Reading a nanobody interface with a HIT domain-containing protein

The starting design was a nanobody modelled against a eukaryotic HIT domain-containing protein, gripping it through CDR2 and CDR3.

Target sequence: MAGDPNEKTIFDKIVSGEMPSHKVYEDERVLAFKDVNPKAPTHILIIPKNKDGLSQLRLAQAPQHVELLGHLMCAIAKIAHEQNLGDYRIVINDGPGAGQSVYHLHAHLLAGRPLGWPPG

Starting nanobody: DVQLVESGGGLVQPGGSLRLSCAASGRTFSDYAYGWFRQAPGKAREFVVAISESGNTLDAVSLEGRFTISRDNAKNTVYLQINSLRPEDTAVYYCASARDAWYAFDGREGNYDYWGQGTLVTVSS

In silico complex, binder last:
Amino acid sequence: MAGDPNEKTIFDKIVSGEMPSHKVYEDERVLAFKDVNPKAPTHILIIPKNKDGLSQLRLAQAPQHVELLGHLMCAIAKIAHEQNLGDYRIVINDGPGAGQSVYHLHAHLLAGRPLGWPPG
Amino acid sequence: DVQLVESGGGLVQPGGSLRLSCAASGRTFSDYAYGWFRQAPGKAREFVVAISESGNTLDAVSLEGRFTISRDNAKNTVYLQINSLRPEDTAVYYCASARDAWYAFDGREGNYDYWGQGTLVTVSS
Repeated sequence: MAGDPNEKTIFDKIVSGEMPSHKVYEDERVLAFKDVNPKAPTHILIIPKNKDGLSQLRLAQAPQHVELLGHLMCAIAKIAHEQNLGDYRIVINDGPGAGQSVYHLHAHLLAGRPLGWPPG
Repeated sequence: DVQLVESGGGLVQPGGSLRLSCAASGRTFSDYAYGWFRQAPGKAREFVVAISESGNTLDAVSLEGRFTISRDNAKNTVYLQINSLRPEDTAVYYCASARDAWYAFDGREGNYDYWGQGTLVTVSS
């Protein structure tokens, strides 16, 4: 089920500090922190601090979200460089059939082992 | 579509230990996170401890580490080890499942989708 774009999620608690997290990067627009249940030696989530209605990627619209999404992608590349990750994969799940469980846009950054193909 | 059945409750003396079991059935046990809650007589149900899909755990700080959760994926079973039992631990203990660790570790019962019937633990005075 698609999440309510205006409803707070557990990731809003992480942004506010109400729920603790292992943060690895933060700037004005995005926050990155380690997944509590990692699927690879490196498993980092990157989220917009203000989801701007993006409970899911399918809600993205140009031009409203272009700058945020571009910033998010560039932040991922910066994190990968700073963490010396080498090869990595980015996954964004949209909807329950793809495994999305928190309805606040987030990218998974996976690294530190060979990654299978196809994904999933 | 997960069914949860707790067992192992009973009457114990203060200072003792008890291990509760939560048998899960339905689809894939390994995909879910699990938690234990308890409800003392006349009180609201409260979070005790949770375990992620991969075995990471979070416990309520007020319980001083006396409650340890574990899981055995081969047996589709979640366990709660309770040590140094006190009369105030008397409660019905509930097993519950959540979509993943993010929802489970928030510790709120509204984040748990499926619940067992509960098992009573009585600590004698």

Residues are numbered sequentially along each chain, without an antibody numbering scheme. In CDR2, Ser52, Glu53 and Ser54 gathered around the target's loop residue Asn37, while Asn56 hydrogen-bonded to the backbone of target Val36. In CDR3, Trp102 lay against a largely hydrophobic patch including target Phe11, Ile14, Phe33 and Leu45, with Phe105 also touching Val36. The binder's Arg99, Asp100 and Tyr103 hydrogen-bonded to target Ser101, and its Asp106 and Arg108 formed salt bridges with target Lys13 and Glu18, respectively.

All structures and changes in binding described here were computed, and none was checked by experiment. Each candidate was built from and compared with the baseline, meaning the best design up to that point.

1. S54K ranked far worse than the starting design. Ser54 in CDR2 had hydrogen-bonded to target Asn37, whereas the lysine candidate could not be placed on the target with confidence. A long, charged side chain may have been hard to accommodate so close to this loop.

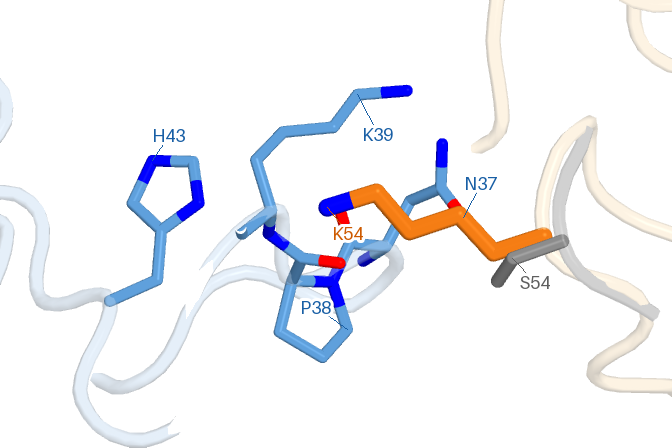
S54K laid onto the earlier pose near target Asn37, Pro38 and Lys39, with the old side chain gray, the new one orange and target residues blue. The close-ups each come from a single predicted structure, whose polar contacts are dashed; only those that persist from model to model count as bonds in the text.

2. N56T+D106S was strongly disfavored by the calculation. Asn56 had bonded to the backbone of target Val36, and Asp106 had rested on target Ile10 while pairing with Lys13. No reliable pose emerged. Serine cannot form a salt bridge, a plausible cost, but the effects of the two mutations could not be separated.

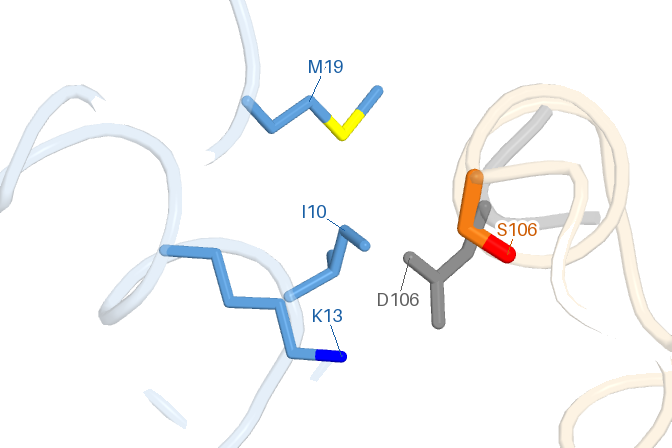
D106S beside target Ile10, Lys13 and Met19.

3. F105Y left the ranking essentially unchanged. Both rings rested against target Val36 from CDR3, and the added hydroxyl found no evident partner. The baseline kept phenylalanine.

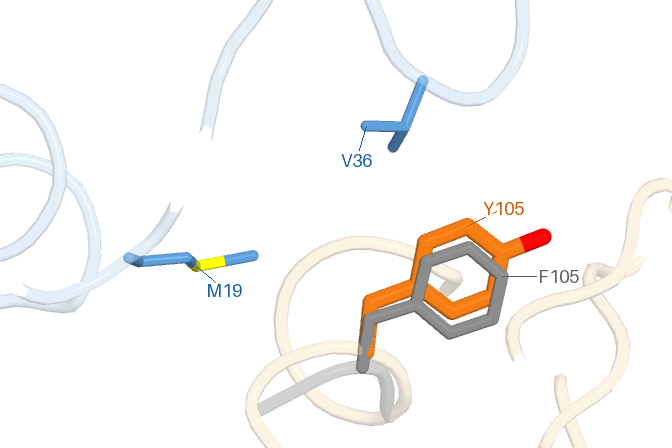
F105Y with target Met19 and Val36.

4. With N56F the modelled interface improved, and this candidate became the baseline. The hydrogen bond to the target's Val36 backbone gave way to a ring lying against Asn37 and Pro38. Elsewhere, the binder's Tyr103 reached target Ile10 and Asp106 reached Met19, while Glu53 eased away from Asn37. Proline offers a nonpolar face that suits an aromatic ring, and covering it probably outweighed the lost bond.

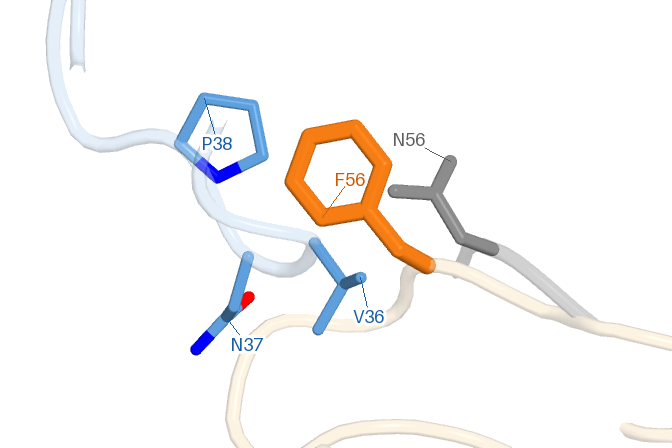
N56F at target Val36, Asn37 and Pro38.

5. The predicted effect of N111Y was negative, so it was dropped. Asn111 in CDR3 had only grazed target Ile10 and Lys13, and tyrosine merely brushed Glu7. CDR2 picked up some packing, but Ser52 lost its bond to target Asn37, Trp102 left Met19 and Tyr103 left Ile10. The cost may have come indirectly, through a shift in how the loops sat.

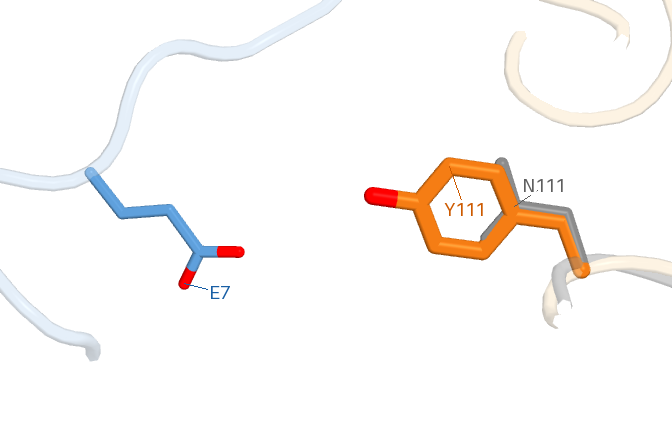
N111Y near target Glu7, with the old binder laid onto the new pose.

6. D106I was expected to be a much weaker binder. Aspartate had touched target Ile10 and Met19 and formed the salt bridge with Lys13; with isoleucine, the pose became uncertain. Although nonpolar neighbours might seem to invite a hydrophobic residue, this single mutation suggested that the negative charge mattered more.

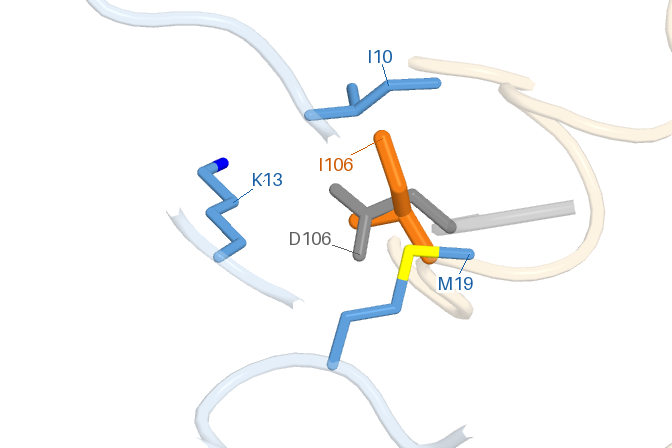
D106I among target Ile10, Lys13 and Met19.

7. S52T+E53Q ranked better, and both mutations were carried forward. Ser52 had bonded to target Asn37, whereas threonine bonded to the Val36 backbone and also packed against that residue. Glu53 had hardly reached Asn37, but glutamine lay against it and formed a hydrogen bond. The binder's Phe56 gained target Val36, and Leu58 gained Met19 and Pro20, while Trp102 and Asp106 left Met19 and the Arg108 salt bridge to Glu18 disappeared. Threonine's extra methyl and glutamine's neutral amide could each have helped CDR2 fit more closely.

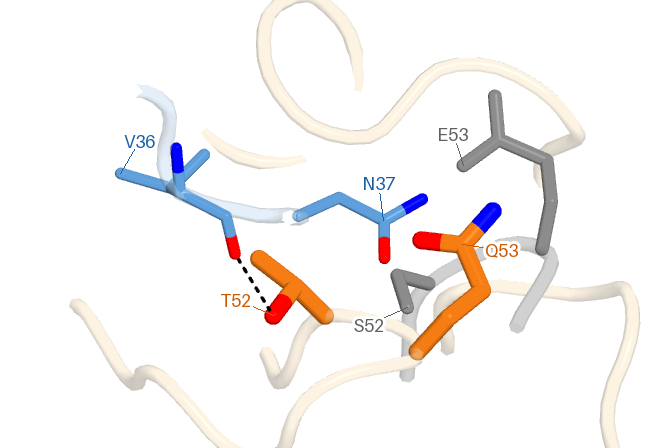
S52T+E53Q against target Val36 and Asn37.

8. Y103W was neither favored nor disfavored, and the baseline stood. The binder's tyrosine had contacted target Ile10 and Val102. Tryptophan instead lay against Ser101 and bonded to its backbone, apparently an even exchange of contacts.

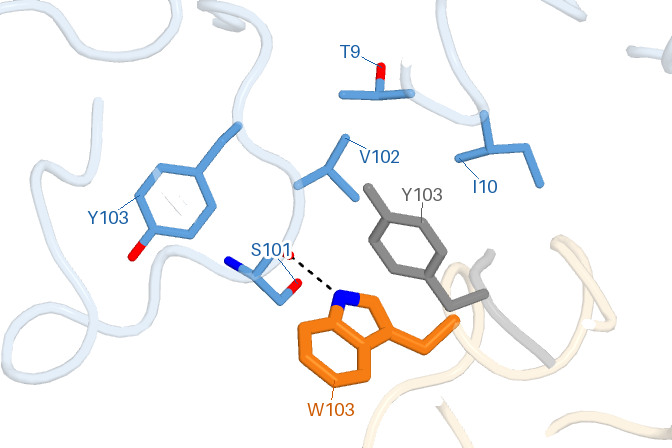
Binder mutation Y103W near target Ile10, Ser101 and Val102.

9. D100Q+W102F had a strongly negative predicted effect. Asp100 had bonded to target Ser101. Trp102 had covered the patch formed by target Ile10, Phe11, Ile14, Phe33, Val36 and Leu45, and had hydrogen-bonded to Asp35. The candidate had no dependable pose. Phenylalanine is smaller and lacks the indole NH, which could explain the result, though the mutation at 100 may also have contributed.

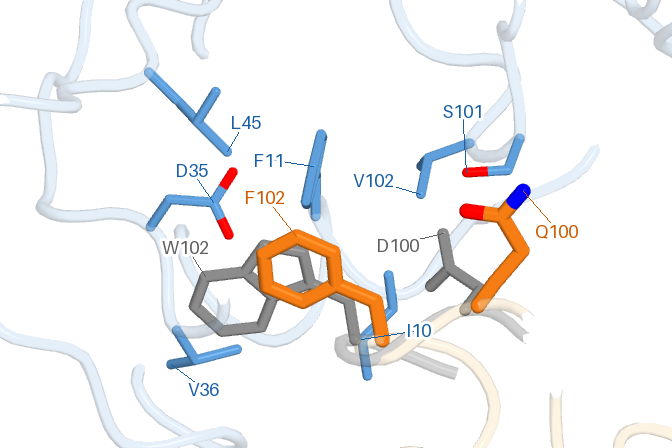
D100Q+W102F laid onto the earlier pose, with target Phe11, Asp35, Leu45 and Ser101.

10. A101F+Y103G also ranked far worse. Ala101 had sat at the fringe of target Val36 and Asn37, and the binder's Tyr103 had packed against Ile10 and Val102. The new complex could not be modelled confidently. A bulky ring might have crowded the tryptophan next door, while glycine removed a packing side chain and may have loosened CDR3.

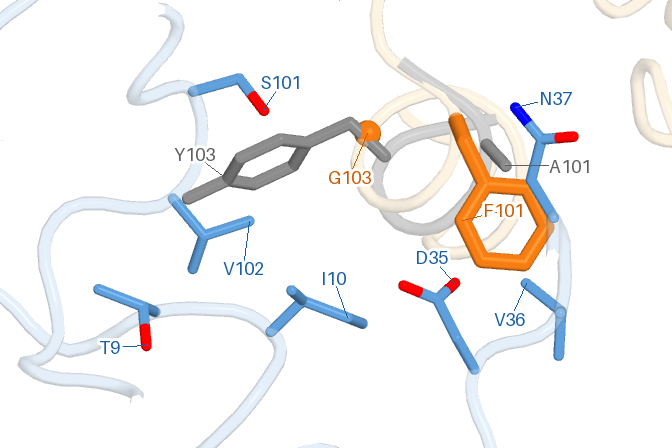
A101F+Y103G laid onto the earlier pose near target Ile10, Val36, Asn37 and Val102.

11. For T52I+F105S the calculation was again heavily unfavorable, and it settled on no convincing pose. Thr52 had bonded to the target's Val36 backbone, and Phe105 had covered Met19 and Val36. Isoleucine has no hydroxyl to donate, and serine offers little nonpolar surface, so either mutation could have undermined the hold around Val36.

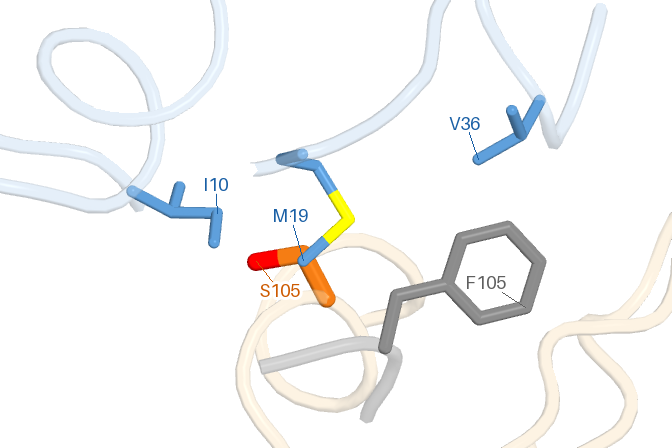
T52I+F105S, shown at position 105 on the earlier pose, with target Ile10, Met19 and Val36.

12. With Q53L+Y103I the modelled interface deteriorated sharply. Leucine still touched target Asn37 but could not keep glutamine's hydrogen bond. Isoleucine touched Ser101 in place of tyrosine's partners, Ile10 and Val102. The binder's Phe56 also lost target Pro38, and Asp100 lost its bond to Ser101. With losses in both loops, neither mutation could be singled out.

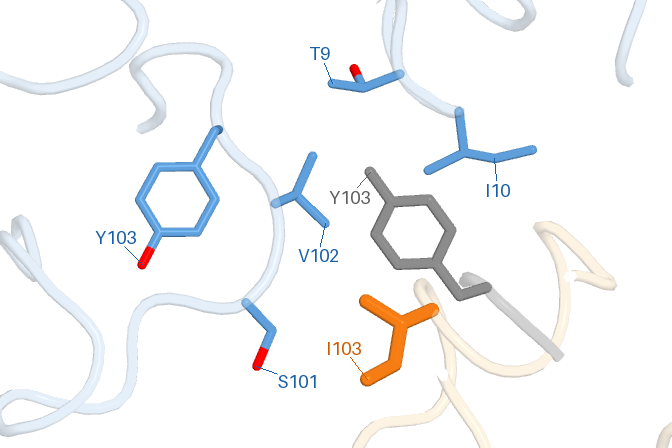
Y103I from this candidate, near target Ile10, Ser101 and Val102.

13. W102I on its own ranked far worse and yielded no trustworthy pose. Isoleucine is hydrophobic, but it could hardly span the target patch from Ile10 and Phe11 to Leu45, and its side chain cannot bond to Asp35. This supported the inference that the binder needed tryptophan's breadth, its hydrogen bond, or both.

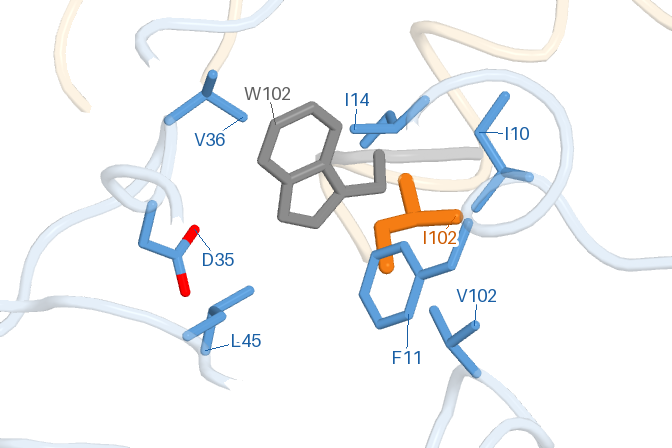
W102I laid onto the earlier pose among target Ile10, Phe11, Ile14, Asp35 and Leu45.

14. S54A+L58H was favored by the calculation and became the baseline. Alanine traded serine's bond to target Asn37 for contact with Pro38, and histidine kept leucine's contacts with Met19 and Pro20. The binder's Gln53 also lost its bond to Asn37. A methyl group suits a proline neighbour, and the earlier lysine result was consistent with a preference for small residues at 54. Still, the contacts did not clearly explain the gain or show which mutation produced it.

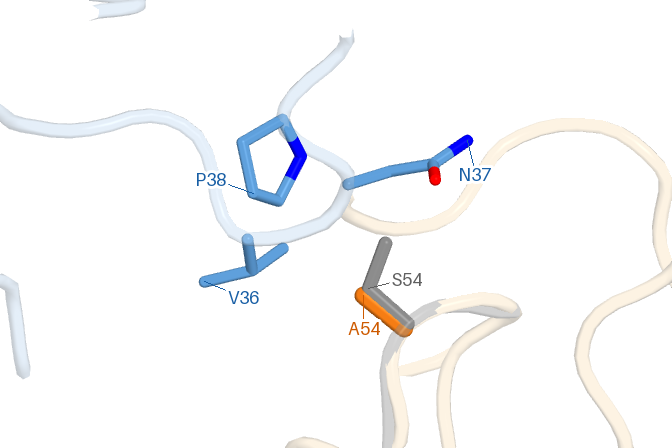
S54A beside target Val36, Asn37 and Pro38.

15. F105M was expected to bind more weakly and was not kept. Methionine retained the contact with target Val36 but lost Met19. Since tyrosine had been tolerated here, a broad, rigid ring seemed to suit this surface better than a flexible chain.

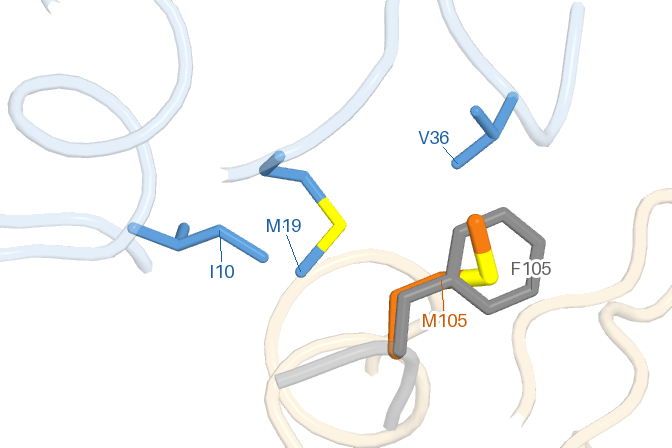
F105M with target Ile10, Met19 and Val36.

16. The predicted effect of Y103L was positive, and leucine entered the baseline. It gave up tyrosine's contact with target Ile10, kept Val102 and added Ser101, while the binder's Gln53 regained its bond to Asn37. Leucine may have fitted this target loop more snugly than either aromatic residue. Isoleucine, which branches closer to the backbone, had missed Val102, although it had been tested only alongside another mutation.

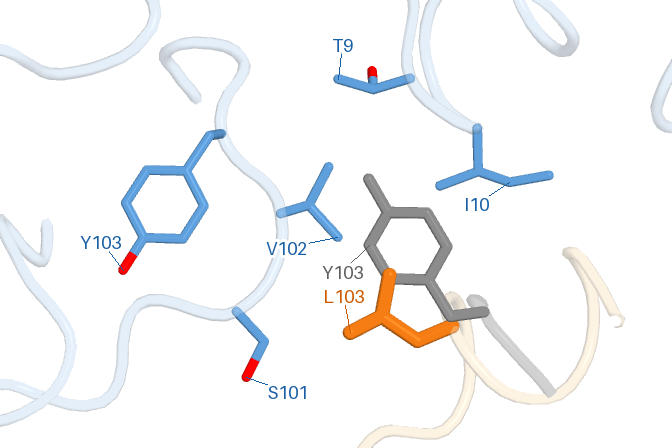
Binder mutation Y103L near target Ile10, Ser101 and Val102.

17. D106K was strongly disfavored. Lysine kept the contact with target Ile10 and bonded to the Lys8 backbone, but the salt bridge with Lys13 was gone, and the binder's Leu103 lost target Val102. Charge reversal presumably replaced attraction with repulsion. Together with the isoleucine result, this pointed to the value of an acidic side chain here.

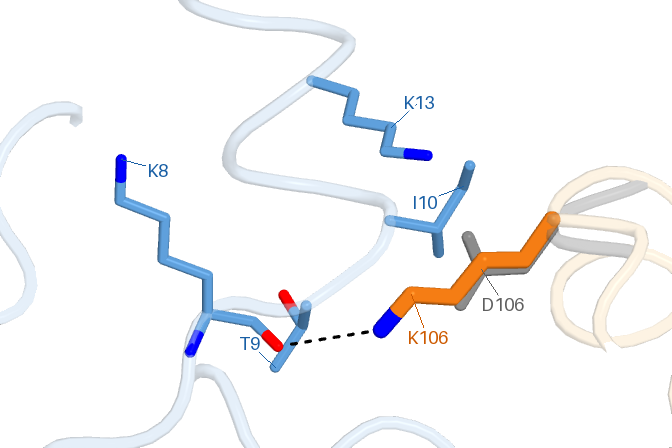
D106K near target Lys8, Ile10 and Lys13.

18. F56M+L103Y ranked worse and was discarded. Methionine kept phenylalanine's contact with target Val36 and added Pro38, tyrosine exchanged Ser101 for Ile10 while keeping Val102, and the binder's His58 picked up Pro20. The extra contacts did not translate into a better ranking. Undoing the favorable leucine mutation probably contributed, leaving methionine's own effect unresolved.

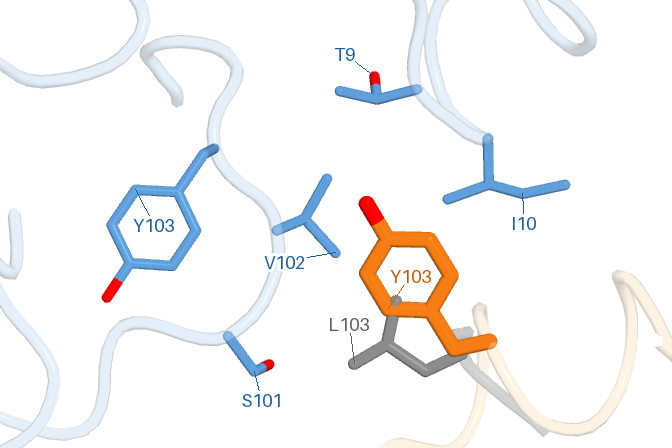
L103Y from this candidate, near target Ile10, Ser101 and Val102.

The best design overall was candidate 16, carrying S52T+E53Q+S54A+N56F+L58H+Y103L. It ranked far better than the starting design, and its interface was predicted with confidence.

Final nanobody: DVQLVESGGGLVQPGGSLRLSCAASGRTFSDYAYGWFRQAPGKAREFVVAITQAGFTHDAVSLEGRFTISRDNAKNTVYLQINSLRPEDTAVYYCASARDAWLAFDGREGNYDYWGQGTLVTVSS

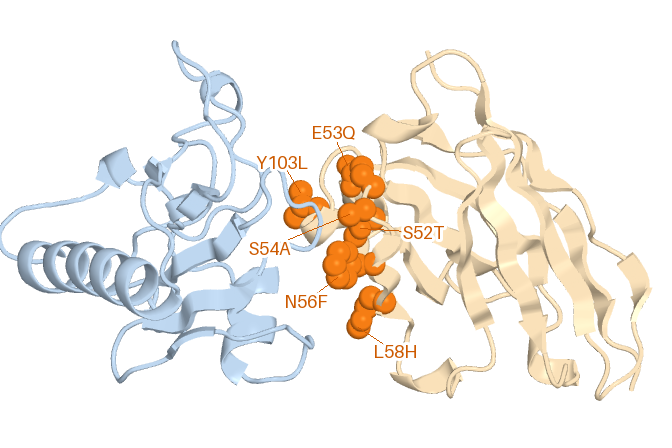
The whole final complex, with the target pale blue, the binder pale orange and side chains that differ from the start as orange spheres.

The predictions favored a binder anchored by CDR3. Trp102 covered the target's hydrophobic patch and bonded to Asp35, while Asp106 supplied a negative charge opposite target Lys13. Around them, the preferred residues were an aromatic ring at 105, near target Met19 and Val36, and leucine at 103, against target Ser101 and Val102. Asp100 kept a hydrogen bond to Ser101, although its importance was never tested alone.

In CDR2, the calculation favored a mixture of neutral polar groups and nonpolar packing along the target's Val36 to Pro38 loop. Phenylalanine at 56 had the most direct support. Thr52 with Gln53, and a small Ala54 with His58 (the latter against target Met19), were supported only as pairs. The mutations to avoid, by these predictions, were those that shrank Trp102, removed or reversed the charge at 106, replaced the ring at 105 with a flexible chain, or introduced lysine at 54 or tyrosine at 111.